# An antibody Fv against the tail of an acyl carrier protein

The most distinctive residue of this site was the target's very last, an alanine at the tip of a short, glycine-rich tail. In the starting model it reached in between the heavy and light chains of the binder, an antibody Fv. The target was an acyl carrier protein from Pseudonocardiaceae. Every structure and every effect on binding described here came from computation, with no experiment behind it.

Target sequence: MTREDLSAAVVEELAAELTLGEHQVADTDELTGLPGSGSVQLLRVAARLERRFDIEFSDQGLFEAKTVGELTALVAEGLSVRGGA

Starting Fv: VH: EVQLQQSGAELVKPGASVKLSCTASGFTIEDTDMHWVKQRPEKGLEWIGRISPYFDKIKYDPKFQDKATITADTSSNTAYLQLSSLTSEDTAVYYCAGVDLQGKSYWGQGTTLTVSS VL: DIQMTQSPASLSASVGETVTITCRASGNIDNELAWYQQKQGKSPQLLVYNAKKLRDGVPSRFSGSGSGTQYSLKINSLQPEDFGSYYCQHVDESTRTFGGGTKLEIK

The two are predicted to dock like this:
């Protein structure tokens, strides 16, 4: 899995939850600026990502992530934690 | 076949510096979180730090902040650990480990560093 | 700074016995805990992540348990290949802290 594959998966989950086309979601977009976004929707996306990647987000990490790209970075951090070392 | 190959054993004098290497094959370190871990014979494992080339992020355990420098060269697919101002306390086996974007981890074979007069 | 206290430091057991190794964190780590096996002369290998989840290929006789500040690794029906050292680790985004290790020896 590459970074592009990871980003595509995050975009897919956001687009599905918010009822958007995937072309409507870019890495630089602010999560709260996406059409249909709200606290509930973004928490649902986070929960879907946790299940999909078998990871757990920290509350601080979720609070600090502002953009689609930052959410992708948070997934990568969860995979890093899951793999140990 | 996924592998991390570490550089060979080093014998160095106190006060010197050394640069240890860890080369990946079967994956690119650009998509990997690369870690360094120290193990002394009568001590346990100690985490030194990590580099995440994807995010241009490097993190260190505070104990190693002034001792260690972690770098990566994605074109040669190699991570490095530089240790400065060597003392006998730096005598250890040093492991690299990589975690990929599927959460799978891979460990190198270890590099023995001996710091001796 | 989270500190990890692992016990016992060493343990002797026979093939077929069940053993438990424990790890205590100085504060709540919310299941951010891994277990490693290190056979003599080899690199560490991940056994358990997120306190309770087995890495693919790890035998089911291994199990992780616990929550909050108290965690355990249980090995049912020890096999000859299970002898070696075991480490817990608090696995966090910022830093990683290993326990002191447990040497598991054949009796």
């Amino acid at each position: 899995m590459t970074r592009e594959d990871l980003s595509a998966a995050v975009v897919e989950e956001l687009a599905a939850e918010l009822t958007l086309g995937e072309h409507q979601v870019a890495d630089t977009d602010e999560l709260t600026g996406l059409p249909g976004s709200g606290s509930v929707q973004l928490l649902r996306v986070a929960a879907r990502l946790e299940r999909r990647f078998d990871i757990e987000f920290s509350d601080q990490g979720l609070f600090e992530a502002k953009t689609v790209g930052e959410l992708t970075a948070l997934v990568a951090e969860g995979l890093s934690v899951r793999g140990g070392a | 076949e996924v592998q991390l190959q570490q550089s060979g054993a080093e014998l160095v004098k106190p006060g010197a510096s050394v640069k240890l290497s860890c080369t990946a094959s079967g994956f690119t370190i650009e998509d990997t979180d690369m870690h360094w871990v120290k193990q002394r014979p009568e001590k346990g494992l100690e985490w030194i730090g990590r580099i995440s080339p994807y995010f241009d992020k490097i993190k260190y355990d505070p104990k190693f902040q002034d001792k260690a420098t972690i770098t990566a060269d994605t074109s040669s697919n190699t991570a490095y650990l530089q240790l400065s101002s060597l003392t006998s306390e730096d005598t250890a086996v040093y492991y690299c480990a990589g975690v990929d974007l599927q959460g799978k981890s891979y460990w190198g074979q270890g590099t023995t560093l001996t710091v001796s007069s | 700074d989270i500190q990890m206290t692992q016990s016992p430091a060493s343990l002797s057991a026979s093939v077929g016995e069940t053993v438990t190794i424990t790890c205590r964190a100085s504060g709540n780590i919310d299941n951010e805990l891994a277990w490693y096996q290190q056979k003599q002369g080899k690199s560490p290998q991940l056994l358990v992540y997120n306190a309770k989840k087995l890495r693919d290929g790890v035998p089911s006789r291994f199990s992780g348990s616990g929550s909050g500040t108290q965690y355990s690794l249980k090995i049912n029906s020890l096999q000859p290949e299970d002898f070696g050292s075991y480490y817990c680790q608090h696995v966090d985004e910022s830093t990683r802290t290993f326990g002191g290790g447990t040497k598991l020896e054949i009796k």

Residues are numbered sequentially along each chain, not by an antibody numbering scheme. Each candidate was made from, and compared with, the best design so far, called the template.

## The tail and the end of the helix

At the start, target Ala85 lay against heavy-chain His35 and Trp107, with its backbone hydrogen-bonded to framework residues and light-chain Gln89. Just before the tail, target Ser80 formed hydrogen bonds with heavy-chain Asp33 and Arg50 and light-chain Arg96.

The first candidate, heavy-chain V99Y + light-chain Q89V, was predicted to be severely damaging. Heavy-chain Val99 had rested against target Ser80 and Gly83, while light-chain Gln89 had held the backbone of target Ala85. The mutant could not be placed reliably on the target, so its contacts were unknown. Tyrosine may have crowded the tail, and valine has no side-chain group for hydrogen bonding, but the two effects could not be separated.

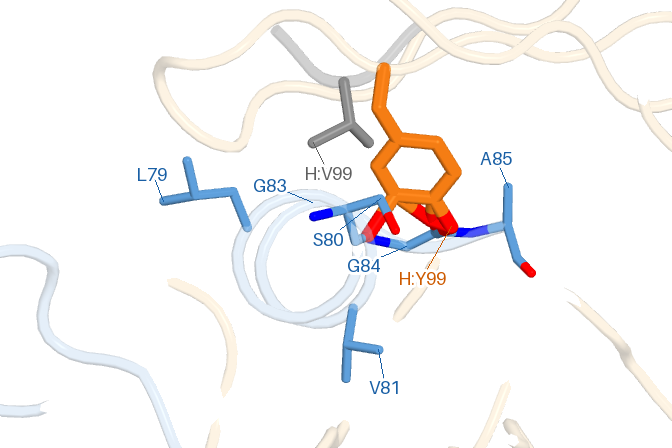
Heavy-chain V99Y is shown near target Ser80, Gly83 and Ala85, with the old side chain gray, the new one orange and target residues blue. In every panel, a dashed line is a polar contact in that particular model; the text counts only contacts that most of the models share.

Heavy-chain P53L + S105K was computed to be highly unfavorable. Heavy-chain Pro53 had made no lasting contact, whereas Ser105 had hydrogen-bonded to the backbone of target Gly83. Again no trustworthy arrangement of the complex emerged. A long lysine would be a poor substitute for a short hydroxyl so near the backbone, although losing the proline might also have reshaped CDR-H2.

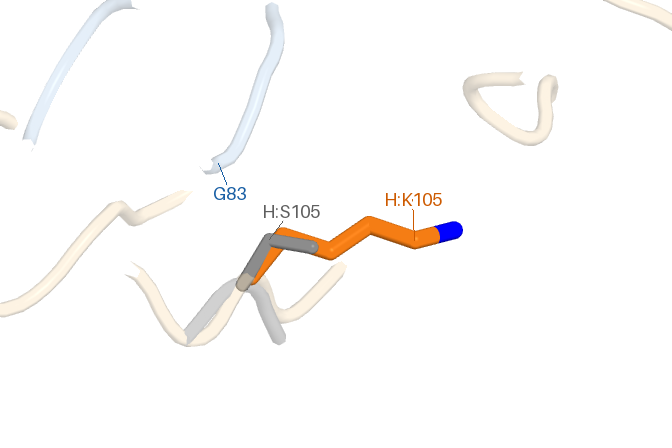
Heavy-chain S105K is shown beside target Gly83.

The calculation strongly disfavored heavy-chain G103L. The glycine, in CDR-H3, had only grazed target Leu79, Arg82 and Gly83. Leucine settled against target Arg82, and new contacts formed elsewhere, but heavy-chain Asp33 and Arg50 lost their hydrogen bonds to target Ser80, and light-chain Tyr49 lost its bond to target Asp54. The added bulk probably shifted the target away from these polar partners. A new local contact can be a poor trade.

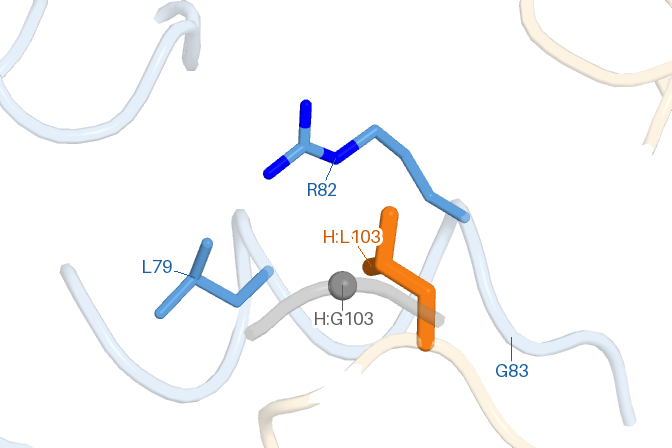
Heavy-chain G103L is shown with target Leu79, Arg82 and Gly83.

Heavy-chain E30D + light-chain R96F was predicted to diminish binding. Heavy-chain residue 30 only brushed target Arg3, whether glutamate or aspartate. Light-chain Arg96, however, had hydrogen-bonded to target Ser80 and the backbone of Gly84, and phenylalanine offered just a glancing contact with target Ala85. The light chain's polar links to target Asp54 also disappeared. Replacing a hydrogen-bond donor with a nonpolar ring seemed the likelier cause, though it was not tested alone.

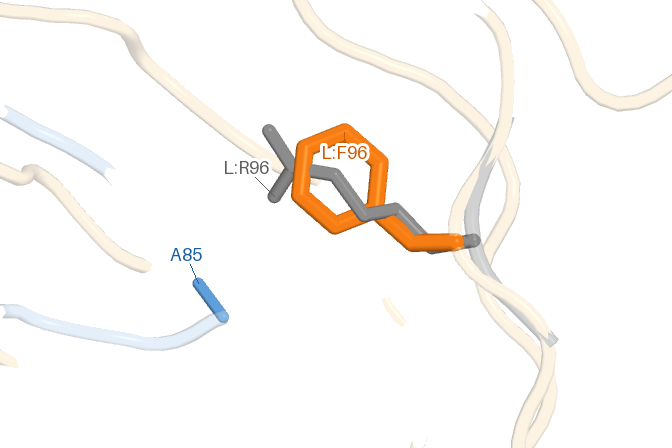
Light-chain R96F is shown near target Ala85, with the old binder laid onto the new pose.

Heavy-chain V99I + K104R was predicted to stabilize the complex. Isoleucine kept valine's contacts with target Ser80 and Gly83 and extended them to Gly84, while neither lysine nor arginine at heavy-chain position 104 steadily touched the target. Farther away, heavy-chain Tyr54, Phe55 and Gln102 gained contacts with target Thr72, Glu77 and Met1, respectively. Glycines leave their backbone exposed, and one extra carbon plausibly covered that surface more snugly, but an indirect contribution from the arginine remained possible. Both mutations entered the template.

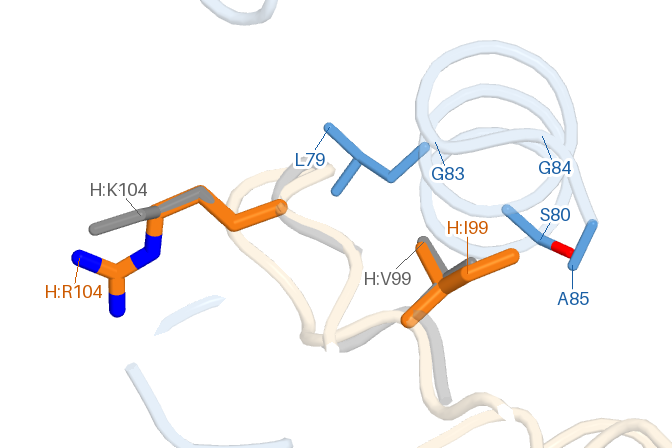
Heavy-chain V99I + K104R is shown with target Leu79, Ser80 and Gly83 through Ala85.

## The helix face and the N-terminus

Heavy-chain F55L + light-chain R96L was predicted to destabilize the complex greatly. The ring of heavy-chain Phe55 had spanned target Ala73, Ala76 and Glu77, whereas leucine reached only Ala73. Light-chain Leu96 gave up arginine's hydrogen bonds and scarcely met target Ala85. Heavy-chain Arg50 also lost its links to target Glu77 and Ser80. Small alanines leave a flat helix surface well suited to a ring, so both mutations may have contributed.

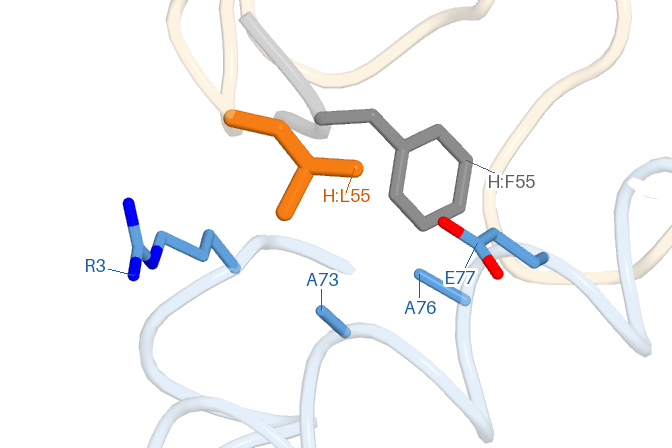
Heavy-chain F55L is shown against target Arg3, Ala73, Ala76 and Glu77.

The next candidate, heavy-chain F55Y + light-chain Y49E, was computed to be unfavorable. The new heavy-chain tyrosine still covered target Ala73 and Ala76, but touched Arg3 and Thr72 in place of Glu77, and heavy-chain Arg50 again lost both polar links. Light-chain Tyr49 had lain against target Asp54 and Arg82 and hydrogen-bonded to the aspartate. Glutamate kept only a faint contact with target Arg82. Putting a negative charge near an acidic loop was a plausible liability, leaving the effect of the heavy-chain tyrosine unresolved.

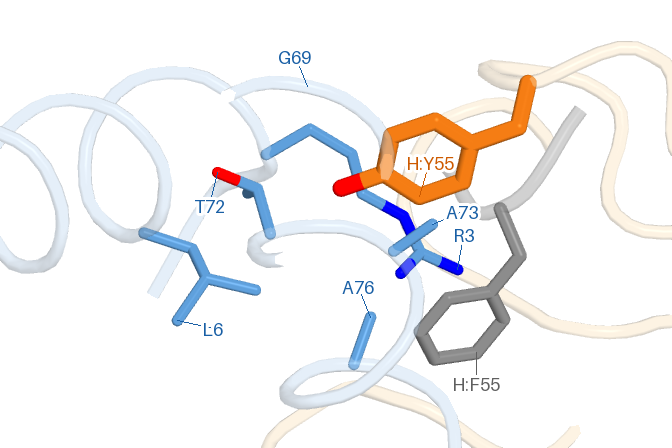
Heavy-chain F55Y is shown near target Arg3, Thr72, Ala73 and Ala76, with the old binder laid onto the new pose.

On its own, heavy-chain D31Y was predicted to diminish binding sharply. The aspartate had touched target Thr2 and hydrogen-bonded to the backbone of Arg3. Tyrosine leaned on both residues without making that bond, and heavy-chain Arg50 lost its bond to target Ser80. Backbone NH groups at the start of a helix are natural partners for a small carboxylate, which may explain why a bulky ring served so poorly.

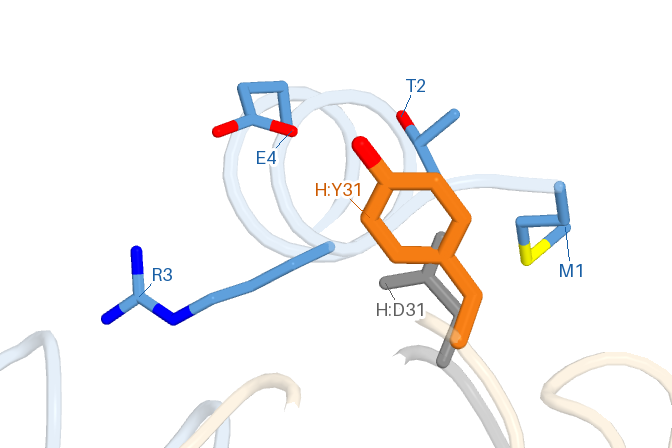
Heavy-chain D31Y is shown beside target Met1, Thr2, Arg3 and Glu4.

Heavy-chain D31G + light-chain E93Q was disfavored by the calculation. The glycine hydrogen-bonded to target Arg3 through its own backbone but no longer touched Thr2. Light-chain residue 93 moved from target Glu77 to Ser58, Gly61 and Leu74. Although heavy-chain Asp33 gained a salt bridge to target Arg3, it lost its close contact with Ser80, as heavy-chain Arg50 lost its hydrogen bond there. The pattern suggested a shifted fit, which could not be assigned to either mutation.

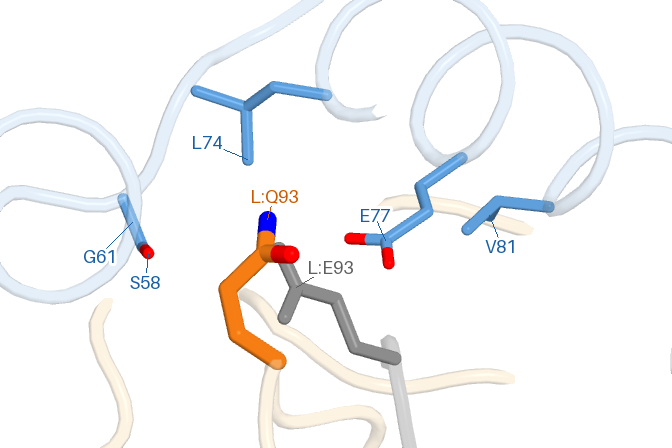
Light-chain E93Q is shown among target Ser58, Gly61, Leu74, Glu77 and Val81.

## The flanks of the helix end

Heavy-chain G103S + light-chain Q89A was predicted to be very damaging. Where glycine had made only light contact, serine hydrogen-bonded to the backbone of target Leu79 and pressed against Arg82. Meanwhile, the light-chain alanine lost glutamine's bond to target Ala85, and heavy-chain Arg50 let go of target Ser80. Together with the earlier leucine, this hinted that heavy-chain position 103 needed glycine's small size or flexibility, although releasing the tail could also have explained the result.

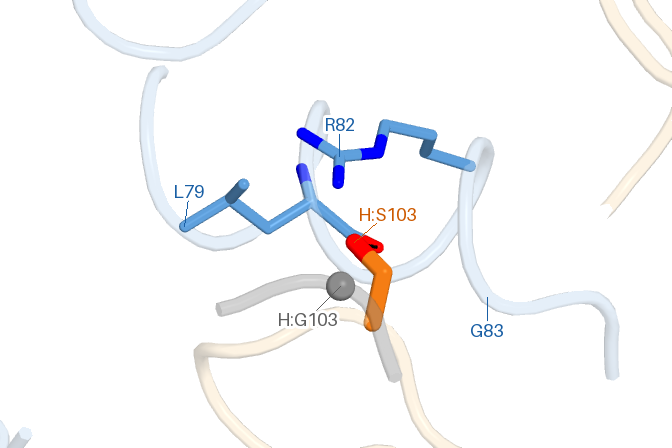
Heavy-chain G103S is shown with target Leu79, Arg82 and Gly83.

Light-chain E32Y was predicted to boost binding. The glutamate, in CDR-L1, had made no lasting contact, whereas tyrosine rested against target Val81. The ring probably helped by covering this hydrophobic side chain, and removing a negative charge near target Glu56 may have helped too. Heavy-chain Tyr54 and Phe55 lost their contacts with target Thr72 and Glu77, evidently an affordable cost. The mutation joined the two already in the template.

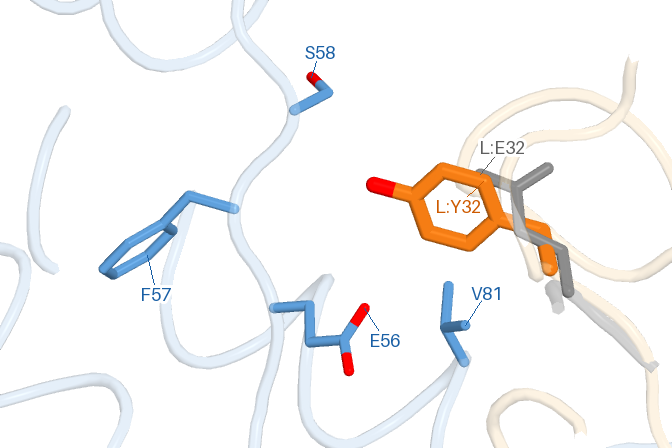
Light-chain E32Y is shown near target Glu56, Phe57, Ser58 and Val81.

The calculation found heavy-chain Q102R + light-chain S94N markedly unfavorable. Heavy-chain Gln102 had skimmed target Met1, Leu79 and Arg82, and arginine kept only a slight touch on Met1. The light-chain asparagine brushed target Gln60, where serine had made no steady contact. Elsewhere, heavy-chain Gly103 gained a backbone hydrogen bond with target Gly83, but heavy-chain Ser105 lost its own, and light-chain Tyr49 lost its bond to target Asp54.

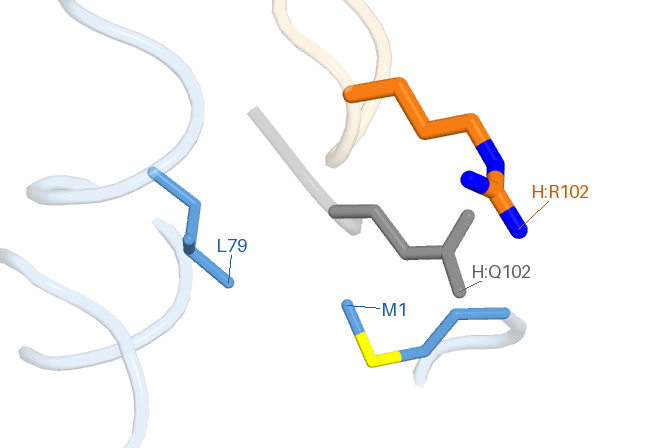
Heavy-chain Q102R, from the double mutant, is shown near target Met1 and Leu79.

Taken alone, heavy-chain Q102R was predicted to destabilize the complex, though less severely than the pair. Arginine traded glutamine's light contacts for a firmer one with target Met1, and heavy-chain Asp31 ended up close to the like-charged target Glu4. That repulsion, or a positive charge near target Arg82, may have outweighed the new contact. The comparison implied that light-chain S94N had added to the pair's cost.

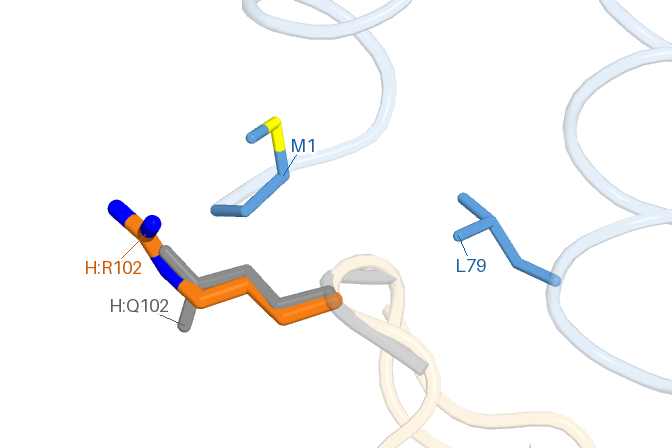
Heavy-chain Q102R, as a single mutation, is shown near target Met1 and Leu79.

## The rim of the interface

Light-chain R55E was predicted to be tolerated, with essentially no change in binding. Neither arginine nor glutamate steadily contacted the target from this CDR-L2 position, which probably explained why reversing the charge mattered so little. The template kept its arginine.

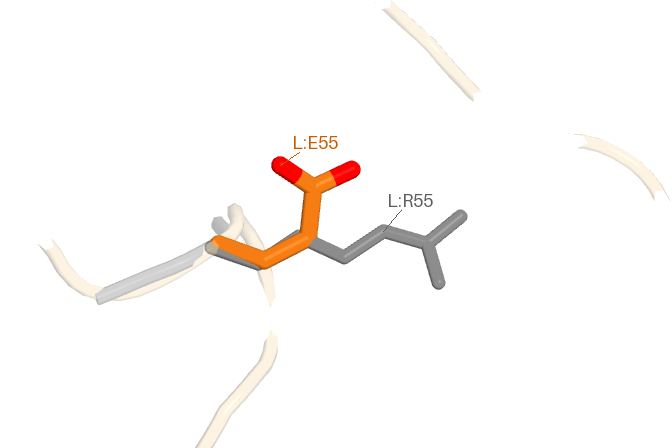
Light-chain R55E is shown, with no target residue close enough to be drawn.

Heavy-chain E30K was strongly disfavored by the calculation. The glutamate had no steady contact, and lysine gained a hydrogen bond to target Arg3 through its backbone. However, heavy-chain Ser105 lost its hold on target Gly83, and light-chain Glu93 came close to the like-charged target Glu77. An added positive charge near target Arg3 may have disturbed the fit, but the local contacts did not explain so large an effect.

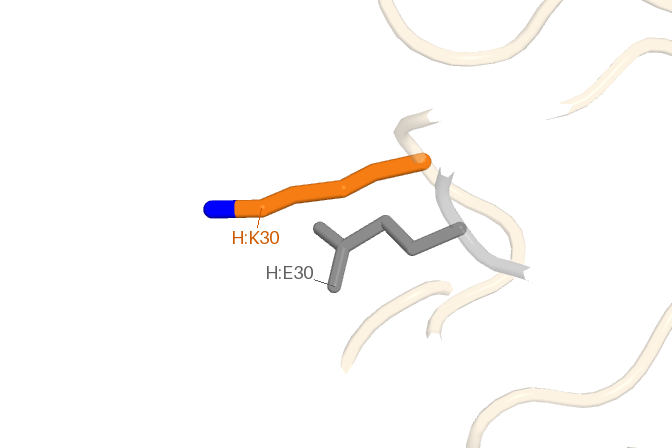
Heavy-chain E30K is shown, with no target residue near enough to appear.

## The interface as a whole

The best design carried heavy-chain V99I + K104R and light-chain E32Y. It was computed to be far more favorable than the starting Fv, and its interface was modelled with confidence.

Final Fv: VH: EVQLQQSGAELVKPGASVKLSCTASGFTIEDTDMHWVKQRPEKGLEWIGRISPYFDKIKYDPKFQDKATITADTSSNTAYLQLSSLTSEDTAVYYCAGIDLQGRSYWGQGTTLTVSS VL: DIQMTQSPASLSASVGETVTITCRASGNIDNYLAWYQQKQGKSPQLLVYNAKKLRDGVPSRFSGSGSGTQYSLKINSLQPEDFGSYYCQHVDESTRTFGGGTKLEIK

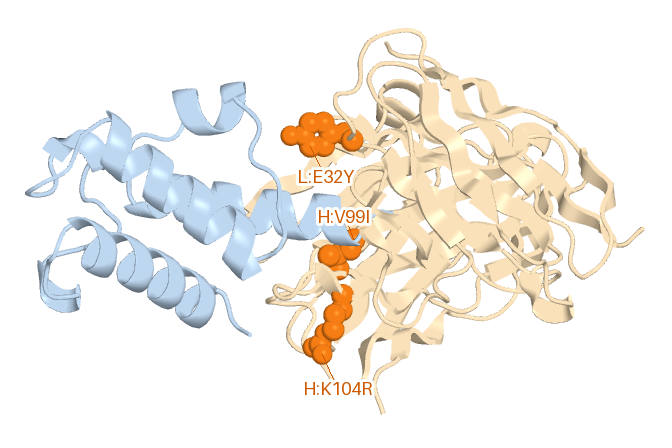
The whole final complex is shown with the target pale blue, the binder pale orange and the side chains that differ from the start as orange spheres.

The predictions favored a binder that held the target's tail and helix end with well-placed polar groups. Light-chain Tyr36 and Gln89 and heavy-chain Ser105 bonded to the backbone of target Ala85 and Gly83. Heavy-chain Asp33 and Arg50 and light-chain Arg96 converged on target Ser80, with Arg50 also pairing with target Glu77. On the flanks, the favored designs kept a small acid at heavy-chain position 31 for the target's N-terminus, and light-chain Tyr49 and Lys53 for its acidic Asp54 and Glu56 loop.

Around these bonds, the calculation favored closely fitted nonpolar surfaces: isoleucine at heavy-chain position 99 against the target's glycines, a ring at heavy-chain position 55 over its helix alanines, and tyrosine at light-chain position 32 on target Val81. It argued against bulk at heavy-chain positions 31 and 103, positive charge at heavy-chain positions 30 and 102, and, less directly, nonpolar replacements for light-chain Gln89 and Arg96. New contacts were predicted to be advantageous when they left the hydrogen bonds to target Ser80 and the tail in place.